Student: What is the target, and where does the binder sit?

Tutor: It is a MerR family transcriptional regulator from Pseudomonadota, possibly just one domain. The binder, a nanobody, sits on a largely helical surface and its adjoining loops. All structures and binding outcomes here are computed, not measured.

Student: The target sequence is: MRIGELAEACDVSRDTLRFYEQRGLIAARRTANGYRDYPVEMVQLITYIKTAQRLGFSLGEISQHVGGLWQTSDPDQSVTQLLQDKLALIERRIDELQQLRSELLQRLTTTCPLRA

The starting nanobody, numbered sequentially rather than by an antibody scheme, is: QVQLVESGGGLVQAGGSLRLSCAASGRTSSILGMGWFRQAPGKEREFVAAINFLTDTTYYADSVKGRFTISRDNAKNTVYLQMNSLKPEDTAVYYCAARILVELLGLYLPRYGYWGQGTQVTVSS

Predicted starting complex, target first:
Amino acid sequence: MRIGELAEACDVSRDTLRFYEQRGLIAARRTANGYRDYPVEMVQLITYIKTAQRLGFSLGEISQHVGGLWQTSDPDQSVTQLLQDKLALIERRIDELQQLRSELLQRLTTTCPLRA
Amino acid sequence: QVQLVESGGGLVQAGGSLRLSCAASGRTSSILGMGWFRQAPGKEREFVAAINFLTDTTYYADSVKGRFTISRDNAKNTVYLQMNSLKPEDTAVYYCAARILVELLGLYLPRYGYWGQGTQVTVSS
């Protein structure tokens, strides 16, 4: 498919697709006439990239992980570990924000609402 | 469906060379890349080399860098593994694998979804 068809199918801009291609995450083949042709499988690969970005992974992290998958016959454990590590980071951040919330509430309750 | 057939294995003296071939047939348009793995008796299967069909990027295990070269023939859906300076520790069954997108945990991710039957490589000292 052409880049415009791919962009529509994946609900992303053409600039986003060109950026993914520059990062080596997707690629096109040239036809005999020199047109760029993207395999239909790119729709699913781009959906994978979009989902990983929504979960908080940078394109650099995604590119490195995808590169590492080339060297393993069983990626399921690697993907599970990657997701578990991200979850642990998120849970730590939640704990930190809850501690901050508690500190703010304490300061609000220890501030005298009436002046003497 | 994709079928993979390896060829080119055999017996060779240490220091010698072999060229393995892997021909893909069937629904080959779904293949995103191909790789070679090997398994010696009593050992776990290990990665040897791979090539990304989209970018032509190649990957090698540290143990084979500088000795093995992976290449492809786009017209024939065939990949080759040129193995030079072979050592007795390279003795193994060599498997070709094709990389496709497979759904896992609600995500589509590339993995080796099709495997050949294997070809024996034996390096004598």
């Amino acid at each position: 498919m052409r880049i415009g068809e791919l962009a529509e199918a994946c609900d992303v801009s053409r600039d986003t697709l060109r950026f993914y291609e520059q990062r080596g995450l997707i690629a096109a083949r040239r036809t005999a006439n020199g047109y760029r042709d993207y395999p239909v499988e790119m729709v699913q690969l781009i959906t994978y990239i979009k989902t990983a970005q929504r979960l908080g992974f940078s394109l650099g992290e995604i590119s490195q992980h995808v590169g590492g998958l080339w060297q393993t016959s069983d990626p399921d454990q690697s993907v599970t570990q990657l997701l578990q590590d991200k979850l642990a980071l998120i849970e730590r951040r939640i704990d930190e924000l809850q501690q901050l919330r508690s500190e703010l509430l304490q300061r609000l309750t220890t501030t005298c609402p009436l002046r003497a | 469906q994709v079928q993979l057939v390896e060829s080119g294995g055999g017996l060779v003296q240490a220091g010698g060379s072999l060229r393995l071939s892997c021909a893909a047939s069937g629904r080959t348009s779904s293949i995103l890349g191909m790789g070679w793995f090997r398994q010696a008796p009593g050992k776990e299967r290990e990665f040897v080399a791979a090539i990304n069909f989209l970018t032509d990027t190649t990957y090698y295990a540290d143990s084979v860098k500088g000795r093995f070269t992976i290449s492809r023939d786009n017209a024939k859906n065939t990949v080759y593994l040129q193995m030079n300076s072979l050592k007795p520790e390279d003795t193994a069954v060599y498997y070709c694998a094709a990389r496709i997108l497979v759904e896992l945990l609600g995500l589509y991710l590339p993995r080796y979804g099709y495997w050949g039957q294997g070809t024996q490589v034996t390096v004598s000292s």

The first mutant is P110→I, in CDR3. What does it do?

Tutor: P110 rests against target L69. With isoleucine, predicted affinity falls, and the complex cannot be placed reliably. Proline restricts the backbone, so it may hold the loop in a shape that another hydrophobic residue cannot.

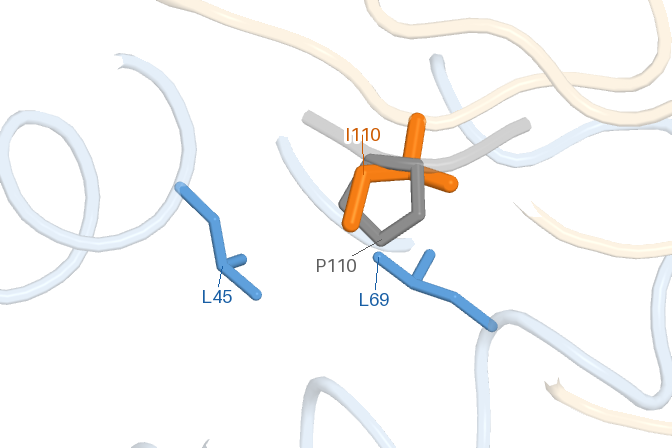
P110→I beside target L45 and L69, with the old side chain gray, the new one orange and target residues blue. Dashes in these pictures mark polar contacts in a single prediction; some don't hold up in repeat predictions, and the text doesn't count them.

Student: What about S30→L, in CDR1?

Tutor: S30 only grazes target E41. The mutant underperforms in silico and has no dependable binding arrangement. A larger, greasy side chain may be poorly suited to this polar edge.

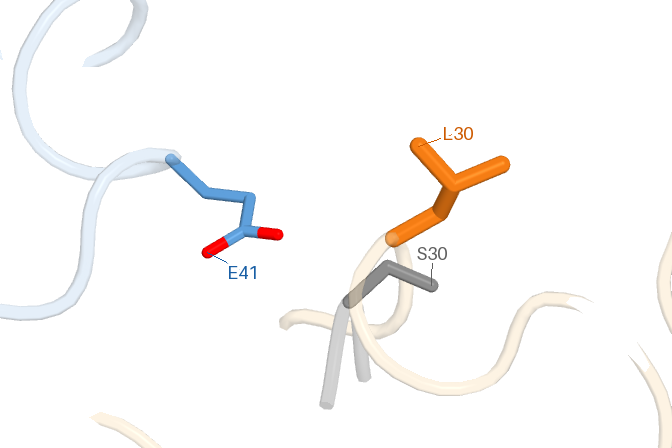
S30→L beside target E41.

Student: And G33→Y, in the same loop?

Tutor: G33 makes marginal contact with target W70. Computed binding goes down, leaving the nanobody's placement uncertain. There may be no room for a ring where glycine had no side chain.

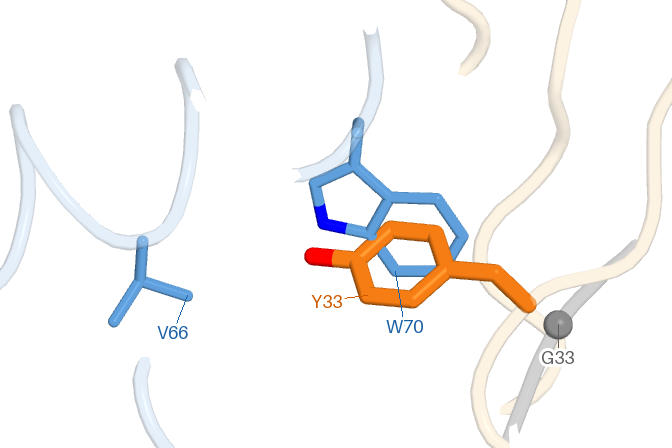
G33→Y laid onto the earlier design's pose, with target V66 and W70.

Student: What happens with Y59→E, in CDR2?

Tutor: Y59 lies against target W70. The edit is predicted to weaken binding, and no trustworthy pose emerges. Glutamate probably cannot replace the broad surface that tyrosine offers the tryptophan.

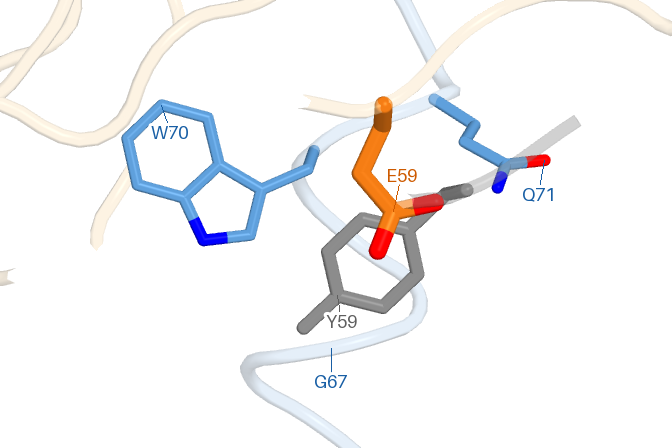
Y59→E with target G67, W70 and Q71.

Student: How does S29→D fare?

Tutor: S29, in CDR1, just brushes target E41. Predicted affinity is about the same, so the starting design remains the current lead. Aspartate also makes only glancing contact, perhaps too little for the like charges to matter.

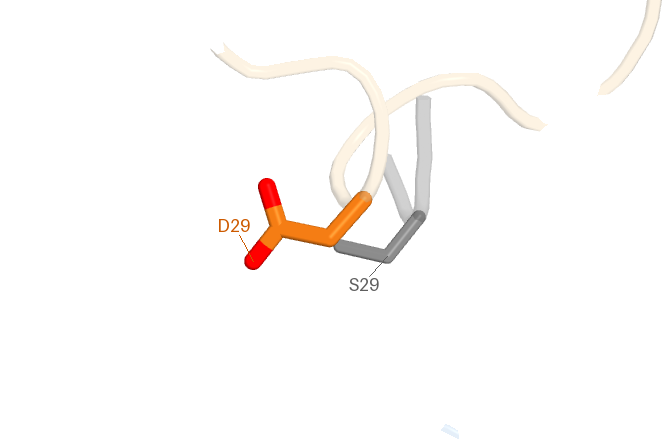
S29→D, with no target residue close enough to draw.

Student: And L54→Q?

Tutor: L54, in CDR2, leans on target M42. Predicted affinity falls, with no reliable model of the contacts. Glutamine is similar in size but polar, which suggests that this spot prefers a hydrophobic side chain.

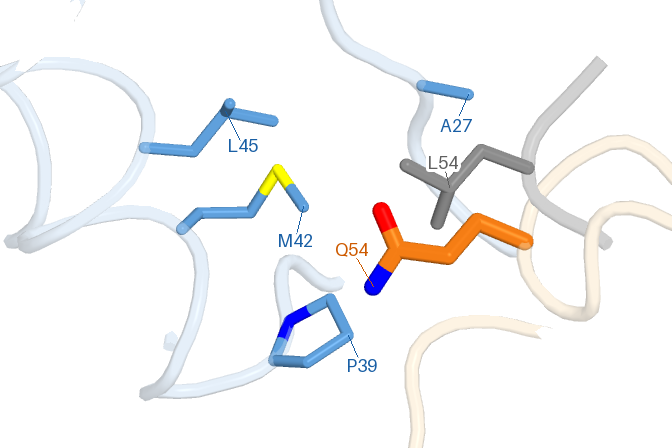
L54→Q with target A27, P39, M42 and L45.

Student: What does L101→W do in CDR3?

Tutor: L101 touches target E41, Q44 and L45. Computed binding holds roughly level, and the edit is not kept. Tryptophan hydrogen-bonds to Q44 and lies against Q44, L45 and Y48, but leaves E41. Binder L54 trades target M42 for L45, binder T55 reaches I26 and A27, and binder Y108 loses Q44. The gains and losses plausibly cancel.

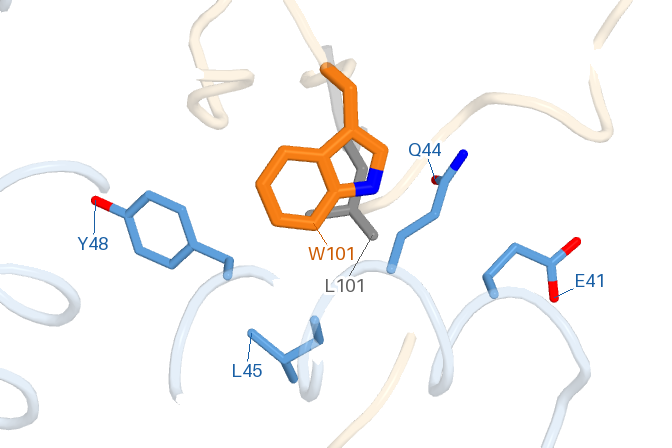
L101→W with target E41, Q44, L45 and Y48.

Student: What about P110→K?

Tutor: This again replaces the proline touching target L69. Computed binding drops sharply, and the pose is unresolved. Like isoleucine, lysine removes the backbone constraint. It also brings charge to a hydrophobic patch, which may explain the larger penalty.

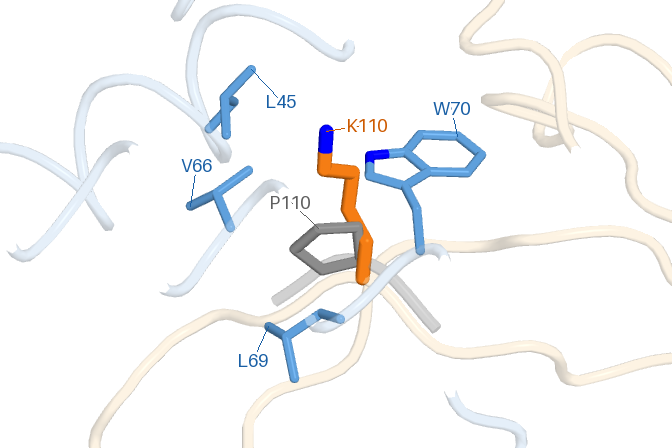
P110→K with target L45, V66, L69 and W70.

Student: And R99→K, also in CDR3?

Tutor: R99 hydrogen-bonds to the backbone of target L69 and rests against L69 and W70. Predicted affinity hardly moves, so the current lead stands. Lysine keeps the hydrogen bond and the W70 contact, though packing against L69 goes, as does binder A50's contact with W70. Arginine's particular head group seems dispensable.

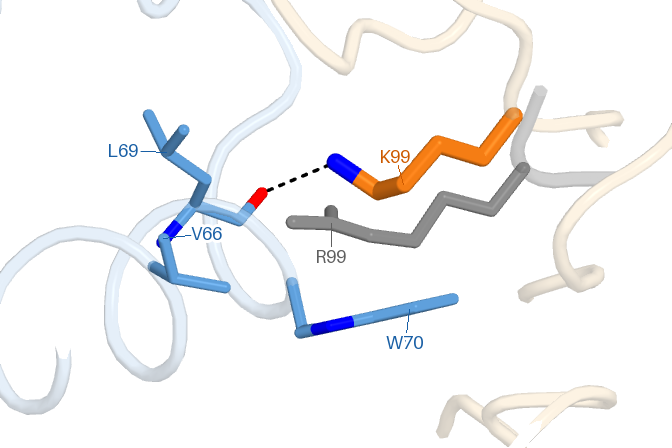
R99→K with target V66, L69 and W70.

Student: How about Y59→K?

Tutor: That replaces the tyrosine lying on target W70. The mutant underperforms in silico, without a credible pose. Both charges now do worse here, so losing the ring is a likelier cause than the sign of the charge.

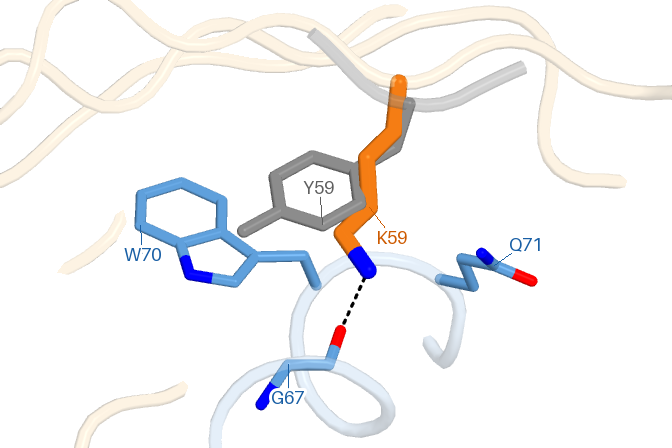
Y59→K with target G67, W70 and Q71.

Student: What happens with F53→L, in CDR2?

Tutor: F53 has no consistent contact with the target. This mutant outperforms the current lead in silico and takes its place. Leucine makes no consistent contact either, but binder L104 gains target V79 while binder L54 loses M42. The effect may be indirect, and the contacts do not really explain it.

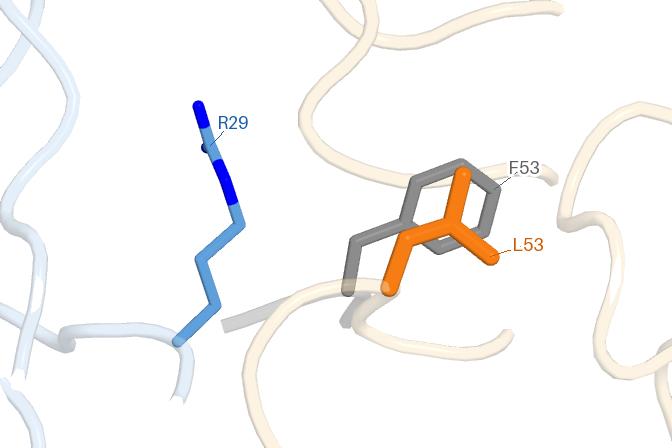
F53→L with target R29.

Student: With L53 carried forward, what does L32→Y do?

Tutor: L32, in CDR1, sits against target E41. The edit is predicted to weaken binding greatly. Tyrosine keeps E41 and hydrogen-bonds to Q44, and binder T55 gains A27. However, the binder's L54, R99 and L101 lose packing against A27, L69 and E41, respectively, and binder R72 approaches the like-charged target R29. The ring probably shifts the nanobody at a cost the hydrogen bond cannot repay.

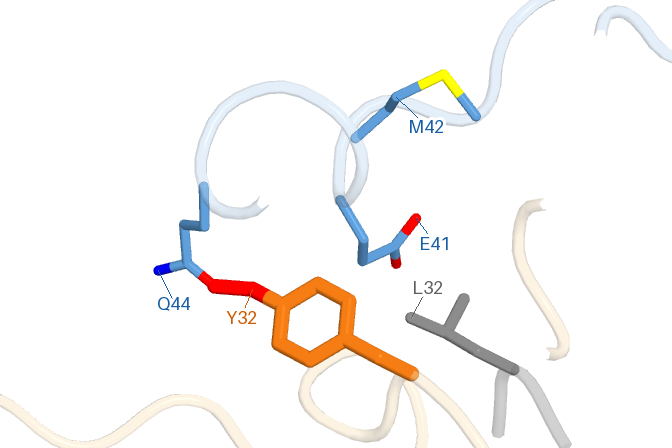
L32→Y with target E41, M42 and Q44.

Student: And L104→F, in CDR3?

Tutor: L104 contacts target D76 and V79. Predicted affinity rises, and this becomes the current lead. Phenylalanine keeps both partners, while binder L105 now reaches target L83. The broad ring may cover this helix better and help seat its neighbor.

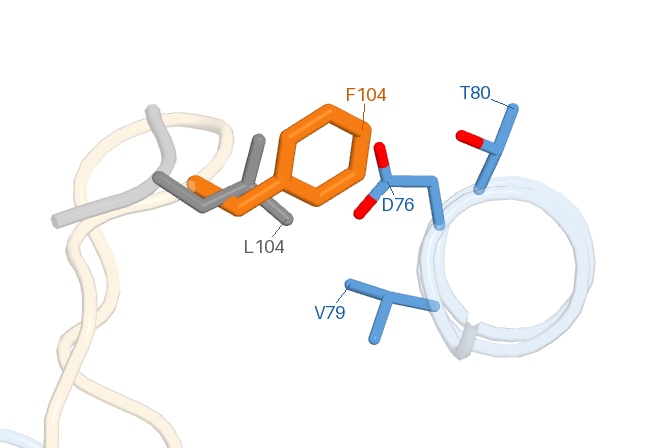
L104→F with target D76, V79 and T80.

Student: On that background, what about S30→A?

Tutor: S30 still only skims target E41. Computed binding is essentially unchanged, and the edit is left out. Alanine skims E41 too, although a salt bridge between binder R111 and target D74 disappears. Given the earlier leucine result, small size seems to matter more here than the hydroxyl.

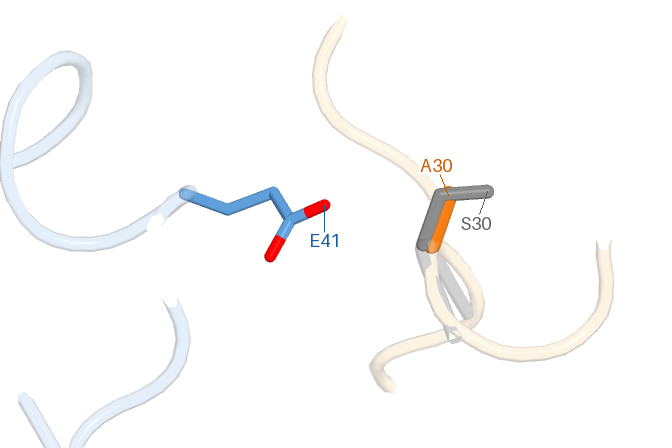
S30→A beside target E41.

Student: What does F104→I do?

Tutor: F104 covers target D76 and V79. With isoleucine, computed binding goes down, so phenylalanine stays. Isoleucine touches both and adds P75, while binder L105 gains T80 and binder P110 gains L69. Extra contacts need not mean a better fit. Since phenylalanine outperforms both leucine and isoleucine in silico, its flat shape may be what suits this surface.

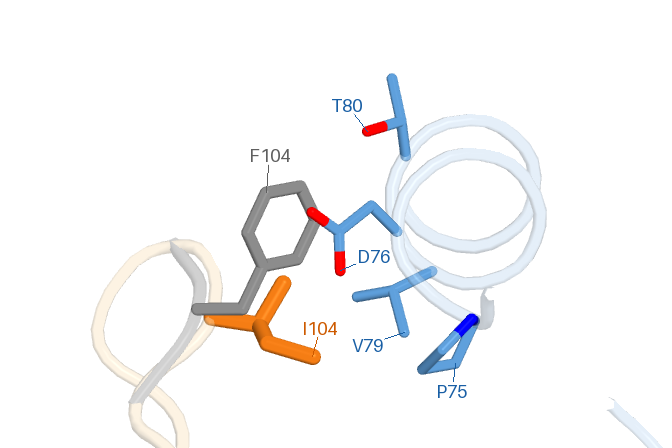
F104→I with target P75, D76, V79 and T80.

Student: And R99→Y?

Tutor: R99 still hydrogen-bonds to target L69's backbone and lies against L69 and W70. The edit is predicted to strengthen binding and is kept. Tyrosine gives up the hydrogen bond but contacts both residues, and binder P110 gains L45 and L69. Binder A50 loses W70, Y59 loses a hydrogen bond to it, and L101 loses L45. An aromatic ring probably suits this hydrophobic patch better than the flexible, charged arginine or lysine.

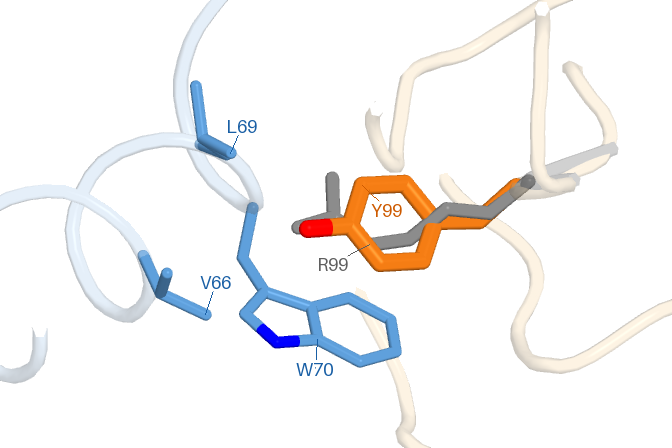
R99→Y with target V66, L69 and W70.

Student: Which design is best overall?

Tutor: The one carrying F53→L/R99→Y/L104→F. Its predicted affinity is far above the start's, though the modelled interface is only moderately confident and real binding is unknown.

Its sequence is: QVQLVESGGGLVQAGGSLRLSCAASGRTSSILGMGWFRQAPGKEREFVAAINLLTDTTYYADSVKGRFTISRDNAKNTVYLQMNSLKPEDTAVYYCAAYILVEFLGLYLPRYGYWGQGTQVTVSS

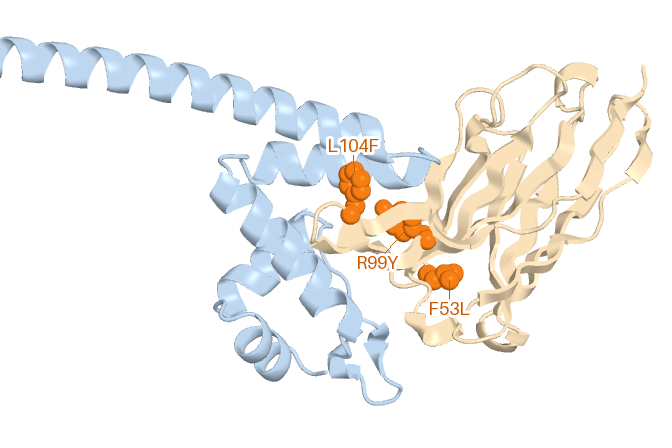
The whole final complex, with the target pale blue, the binder pale orange and the side chains that differ from the start as orange spheres.

Student: So what does this target want from a binder?

Tutor: The predictions favor hydrophobic and aromatic cover around target L69 and W70, supplied by binder Y59, Y99 and P110, and a ring at binder 104 over target D76 and V79. They also favor leucine at binder 32, 53 and 54, a small residue at 30 and glycine at 33. Position 101 accepts leucine or tryptophan.

Other modelled contacts were never tested by an edit. Binder N52 and Y112 meet W70, with Y112 hydrogen-bonding to its backbone. L107 and L109 cover target Y48, and R111 forms salt bridges with target D74 and D76. Framework F37, F47 and W115 meet the target's Q71 to S73 stretch.

The predictions argue against charge at binder 59 or 110, replacing the proline at 110, a polar residue at 54, isoleucine at 104, and added bulk at 30, 32 or 33.